# Redesigning a minibinder against 50S ribosomal protein L7/L12

A tyrosine on one strand of the target, bacterial 50S ribosomal protein L7/L12, offered a binder two things: a backbone to pair with and an aromatic ring to lean against. A 65-residue minibinder was varied against this site. All structures and binding effects described here were inferred by computation, and none was observed experimentally.

Target sequence: MSELPEKQAKRLKSLLQEAETNLAAAKELLMSLLGEDDQVITNFNQNGEDISGKVIEGIFDGQMMIGPDGKNYPVPANYASKSKLVEGDTLKLTISDDGSFIYKQIGPVERRQIIGTLITRDGSFFVEANGREYRILLASVTYFKIRVGDQVTIIIPENNADAHWAAVEASL

Starting binder: QRFYEYVIMFSPSGYKQAEEVMQFARDNGYEYEYDPENGILILDIPDSARRYLRKKGYRLYRLEN

The binder's fourth strand, residues 60 to 64, formed backbone hydrogen bonds with target Phe101 and Tyr103. Arginines on its second helix faced target Asp97 and Asp98. Each design applied one or more swaps to the parent sequence, meaning the best binder up to that point. Swapped residues always belong to the binder.

## Design 1: Glu64Tyr

Glu64, on the fourth strand, lay against target Ile102 and Lys104 and paired with the Tyr103 backbone. With tyrosine there, the design was far inferior by the score. No reliable binding pose emerged, perhaps because a bulky neutral ring suited the neighboring lysine less than an acid did.

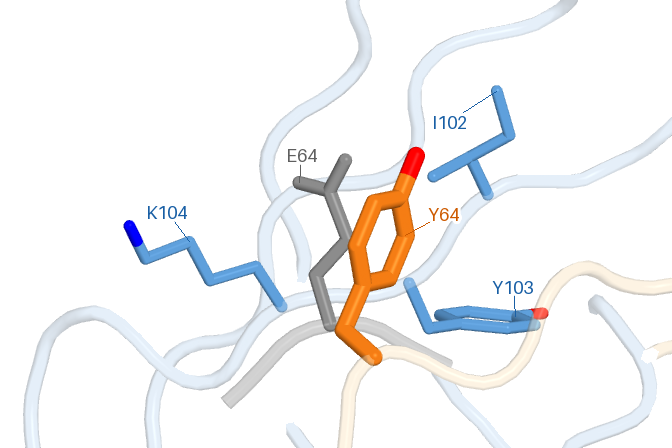
Glu64Tyr overlaid on the parent pose near target Ile102, Tyr103 and Lys104, with the old side chain gray, the new one orange and target residues blue. Here and below, any dashes link polar atoms that lie close in one sampled model; only those that persist from model to model count as bonds in the text.

## Design 2: Leu63Met

Leu63, on the same strand, touched target Tyr79. Methionine proved superior by the score and entered the parent sequence. It reached target Tyr103 as well as Tyr79, the pose shifted, and binder Pro12 met target Leu29. The longer, flexible side chain probably fitted the two rings better.

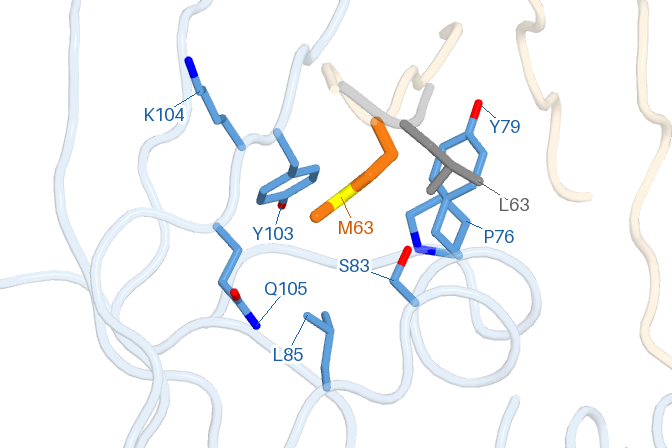
Leu63Met among target Tyr79, Ser83, Leu85 and Tyr103.

## Design 3: Arg51Lys

In the shifted pose, Arg51 on the second helix only grazed target Asp97 and Asp98. Lysine was comparable by the score and was not kept. It brushed Asp98 alone, and exchanging two loosely engaged positive residues presumably altered little.

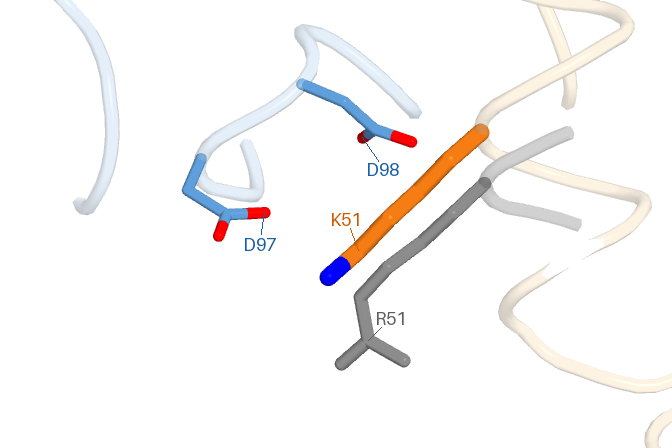
Arg51Lys beside target Asp97 and Asp98.

## Design 4: Glu64Pro

Proline replaced Glu64, the backbone partner of target Tyr103 and neighbor of Ile102 and Lys104. By the score, the result was markedly inferior. The binder could not be placed with confidence. Proline lacks an amide hydrogen and constrains the backbone, so it likely disturbed strand pairing besides removing the acid.

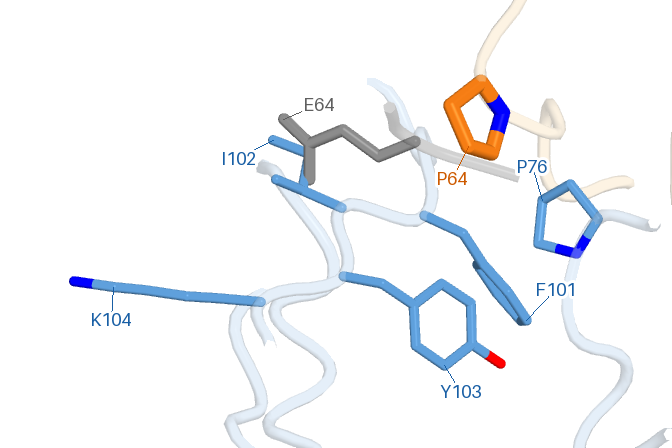
Glu64Pro beside the target strand from Phe101 to Lys104.

## Design 5: Arg50Glu

Arg50, on the second helix, formed a salt bridge with target Asp98 and a hydrogen bond with Ser100. Reversing its charge gave a greatly inferior score. No dependable pose remained, consistent with repulsion between glutamate and the target's acidic loop.

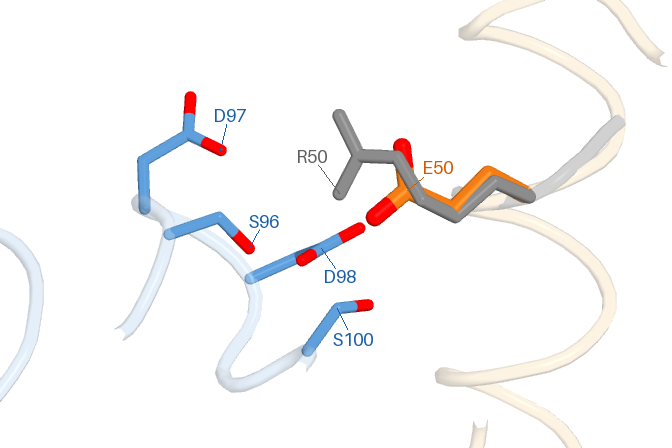
Arg50Glu overlaid on the parent pose near target Asp97, Asp98 and Ser100.

## Design 6: Met63Trp

Met63 rested against target Tyr79 and Tyr103. The tryptophan design was superior by the score and became the parent sequence. Trp63 kept both contacts, reached target Leu85 and added a backbone hydrogen bond to Tyr79. Its broad indole ring probably covered this largely hydrophobic patch more fully than leucine or methionine could.

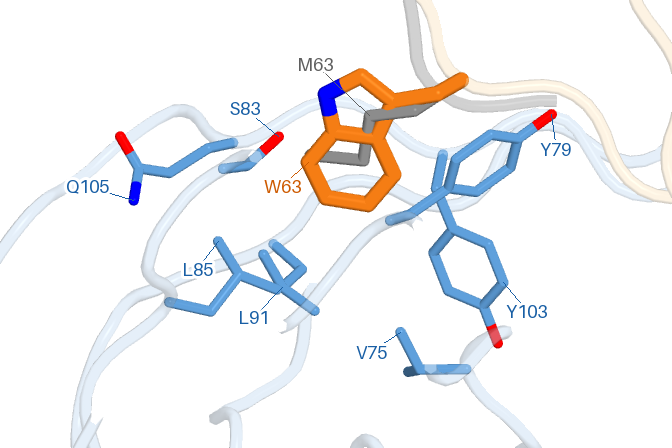
Met63Trp among target Tyr79, Ser83, Leu85 and Tyr103.

## Design 7: Arg62Met

Arg62, midway along the fourth strand, paired with the backbone of target Phe101 and Tyr103 and leaned on Ile102. Methionine was far inferior by the score. The pairing survived, but the Ile102 contact disappeared. Elsewhere, binder Met9 gained target Pro74, while binder Pro12 and Arg51 lost target Leu29 and Asp97, respectively. The lost packing and salt bridge may have outweighed the gain.

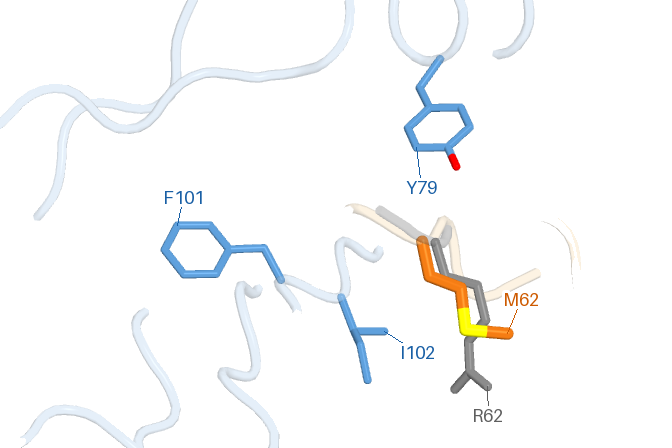
Arg62Met near target Tyr79, Phe101 and Ile102.

## Design 8: Gly14Gln

Gly14 sat in a loop without lasting target contact. Glutamine left the score essentially level, and the parent sequence stood. Gln14 hydrogen-bonded to the backbone of target Met31, a residue that binder Tyr58 also met. Binder Arg54 and Lys55 gained salt bridges to target Glu28 and Glu20, while binder Pro12 left target Leu29. These contacts did not explain the absence of a gain.

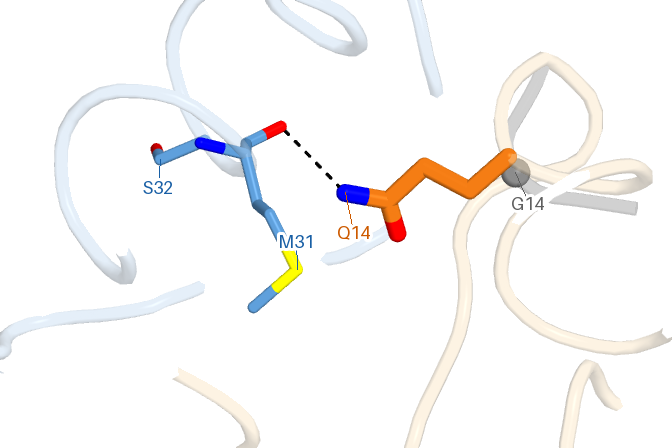
Gly14Gln near target Met31 and Ser32, with the parent overlaid on the new pose.

## Design 9: Asn38Gln/Arg51Tyr/Glu64Tyr

Loop residue Asn38 touched target Leu138 and hydrogen-bonded to Thr142 and the Ala139 backbone. Arg51 now bridged to target Asp97, and Glu64 engaged target Tyr103 and Lys104. Together the swaps were sharply inferior by the score. No credible pose was found. Glu64Tyr might have sufficed, given design 1, but the effects were not separated.

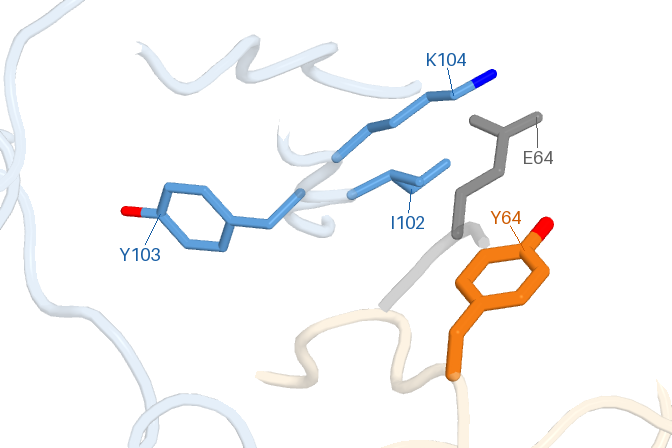
Glu64Tyr from this design, overlaid on the parent pose near target Ile102, Tyr103 and Lys104.

## Design 10: Glu64Asn

Asparagine replaced Glu64, which paired with target Tyr103 and lay along Lys104. The score marked this design as far inferior, and its placement was uncertain. Polarity alone apparently could not substitute for glutamate's charge or reach.

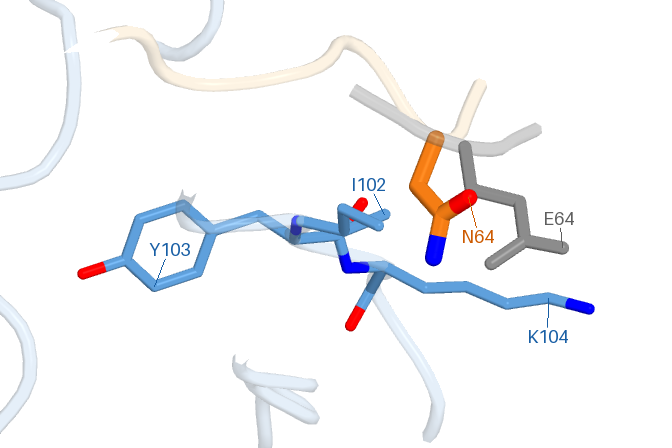
Glu64Asn overlaid on the parent pose near target Ile102, Tyr103 and Lys104.

## Design 11: Ile42Asp/Arg59Asn/Leu60Thr

Ile42, on the third strand, skimmed target Asn78. Loop residue Arg59 bonded to the backbone of target Gly99 and rested on Phe101, the strand partner of binder Leu60. The combination was greatly inferior by the score and yielded no trustworthy pose. Shortening residue 59 or disturbing the binder's hydrophobic packing could each have contributed.

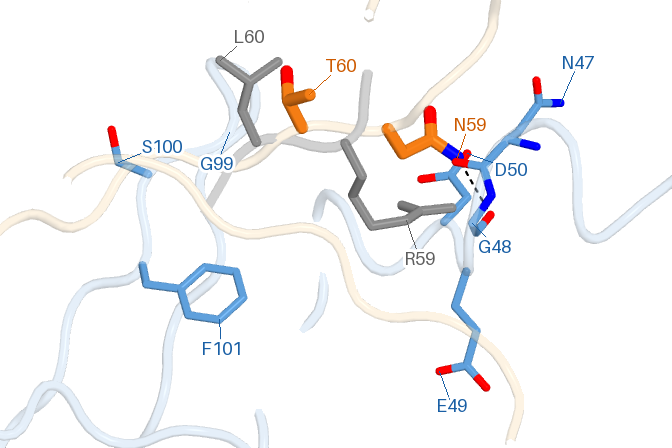
Arg59Asn/Leu60Thr near target Asp50, Gly99 and Phe101.

## Design 12: Glu64Tyr

This swap recurred alone, now alongside binder Trp63, with Glu64 contacting target Tyr103 and Lys104 beforehand. It was again far inferior by the score. With no convincing pose, the tryptophan seemed unable to compensate for the missing glutamate.

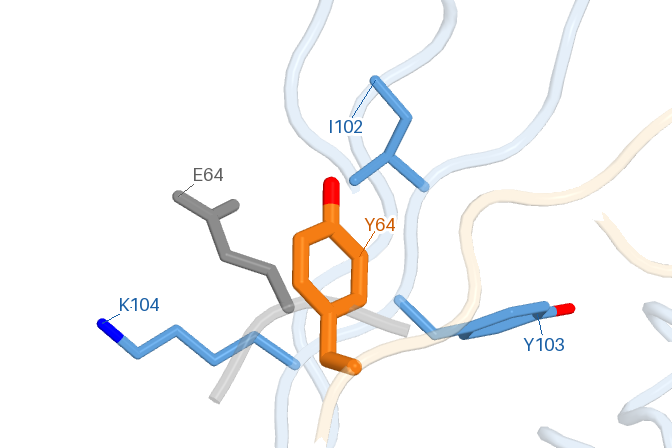
Glu64Tyr overlaid on the parent pose beside target Ile102, Tyr103 and Lys104.

## Design 13: Glu5Arg/Arg54Lys/Glu64Asp

Glu5, on the first strand, scarcely reached target Tyr79. Helical Arg54 touched target Asp98 and bonded to its backbone, while Glu64 met target Tyr103 and Lys104. A much inferior score followed, and the pose was unresolved. Aspartate may have been too short despite retaining the charge, although either accompanying swap could have been responsible.

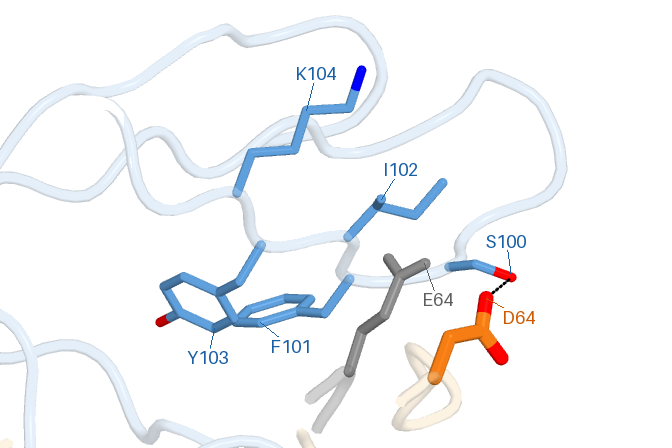
Glu64Asp beside the target strand from Ser100 to Lys104.

## Design 14: Arg62Val

Valine replaced Arg62, which paired with target Phe101 and Tyr103 and covered Ile102. The design was far inferior by the score. No reliable complex was predicted. Although valine favors strands, it perhaps lacked the length to cover target Ile102.

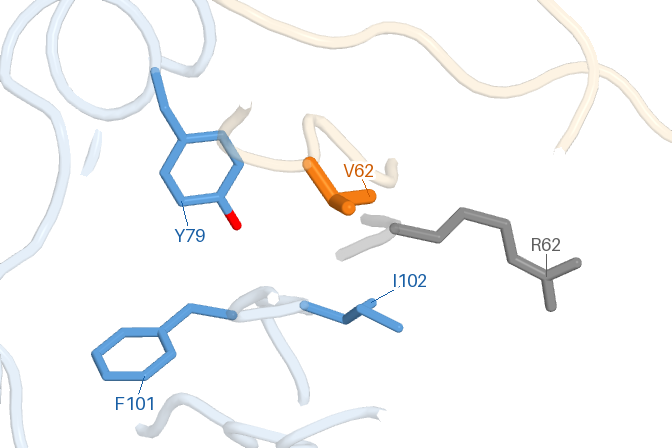
Arg62Val near target Tyr79, Phe101 and Ile102.

## Design 15: Arg51Ile/Arg59Lys/Arg62Lys

Arg51 bridged to target Asp97, Arg59 met target Gly99 and Phe101, and Arg62 engaged target Phe101 through Tyr103. Replacing all three proved markedly inferior by the score.

The pose moved. Ile51 had no lasting partner, Lys59 formed a salt bridge with target Asp50, and Lys62 paired with target Gly99 and Phe101. Binder Pro12 and Tyr61 lost target Leu29 and Pro74. The strand appeared to have slipped by two residues, a plausible cost that could not be assigned to one swap.

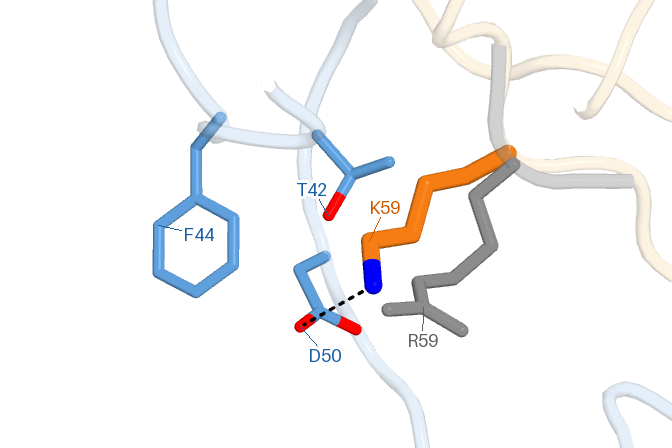
Arg59Lys near target Thr42, Phe44 and Asp50, with the parent overlaid on the new pose.

## Design 16: Arg59Glu

Arg59 lay on target Phe101 and hydrogen-bonded to the Gly99 backbone. By the score, glutamate was far inferior. The binder found no well-defined position, possibly because a carboxylate cannot donate a hydrogen bond to a backbone carbonyl as arginine can.

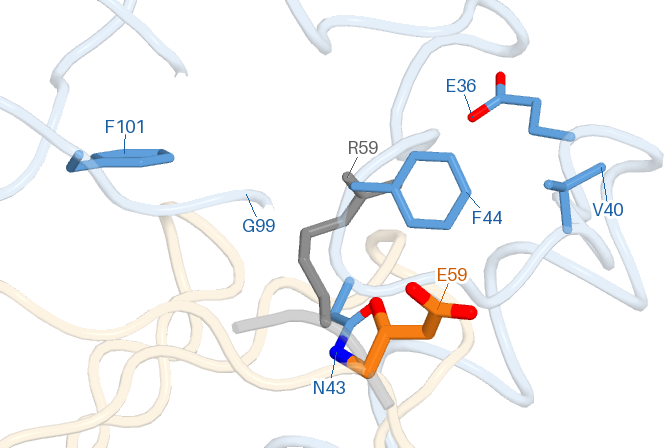
Arg59Glu near target Glu36, Phe44, Gly99 and Phe101.

## Design 17: Tyr6Trp/Gly14Gln/Arg62Met

Tyr6, on the first strand, only brushed target Tyr79, and Gly14 had no steady partner. Arg62 paired with target Phe101 and Tyr103 and touched Ile102. This design was superior by the score, and all three swaps entered the parent sequence.

Trp6 settled against target Ser100 and Ile102, Met62 retained both the pairing and the Ile102 contact, and Gln14 remained free. Binder Pro12 lost target Leu29, and binder Tyr61 lost a backbone hydrogen bond to target Tyr79. Alone, Arg62Met had been harmful and Gly14Gln neutral, so Trp6 may have completed a hydrophobic cluster that suited methionine. Tyr6Trp, however, was never tested separately.

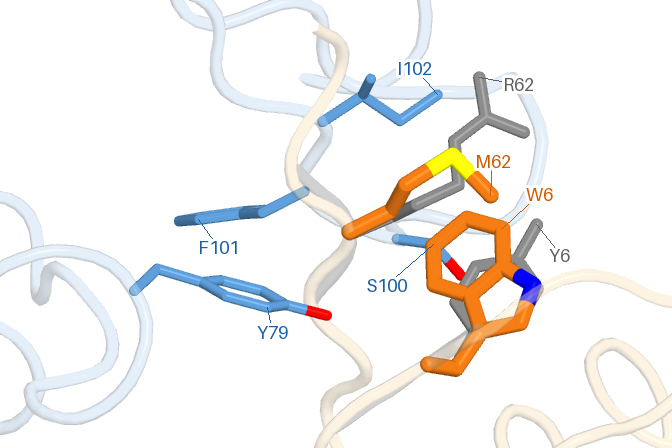
Tyr6Trp/Arg62Met near target Tyr79, Ser100, Phe101 and Ile102.

## Design 18: Ser11Gly

Loop residue Ser11 made no persistent target contact. Glycine was about equal by the score and was not adopted. It made no steady contact either, which probably explained the indifference.

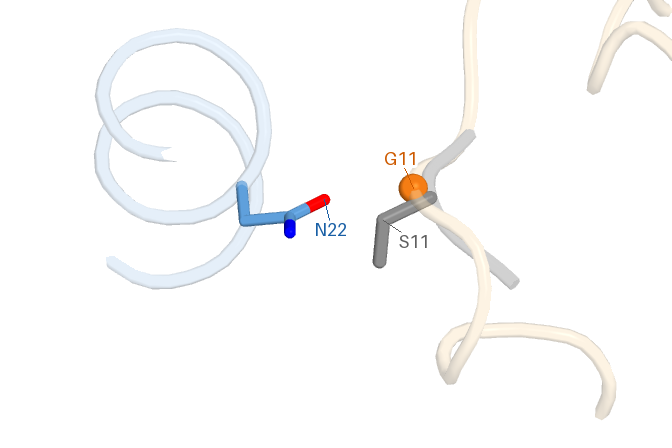
Ser11Gly near target Asn22, with the parent overlaid on the new pose.

## The final binder and what the predictions favor

Design 17 was the best overall, carrying Tyr6Trp/Gly14Gln/Arg62Met/Leu63Trp relative to the start. It was far superior to the starting binder by the score, and its interface was predicted with confidence.

Final binder: QRFYEWVIMFSPSQYKQAEEVMQFARDNGYEYEYDPENGILILDIPDSARRYLRKKGYRLYMWEN

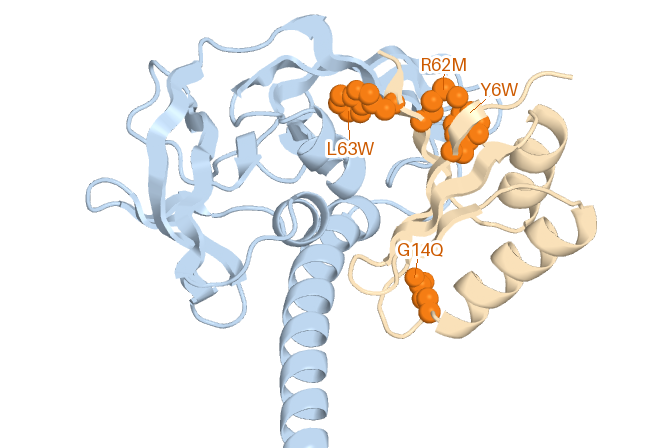
The final complex, with the target pale blue, the binder pale orange and side chains that differ from the start as orange spheres.

The predictions favored a binder strand paired in register with target Phe101 and Tyr103. Position 63 did best with a large aromatic side chain: the final tryptophan contacted target Tyr79, Leu85 and Tyr103 and hydrogen-bonded to Ser83. Position 64 preferred glutamate beside target Lys104. Position 62 favored a long side chain covering target Ile102, either arginine or, in the company of binder Trp6 and Gln14, methionine.

Around the strand, binder arginines 50, 51, 54 and 59 engaged target Asp97 through Gly99, with lysine tolerated at 51. Binder Val7, Met9 and Tyr61 covered target Pro76, binder Ile40 met target Ala77 and Asn78, and binder Asn38 bonded to target Ala139 and Thr142, although none of these five was varied alone.

The predictions argued against acids at binder positions 50 and 59, against valine or an unaccompanied methionine at 62, and against tyrosine, proline or asparagine at 64.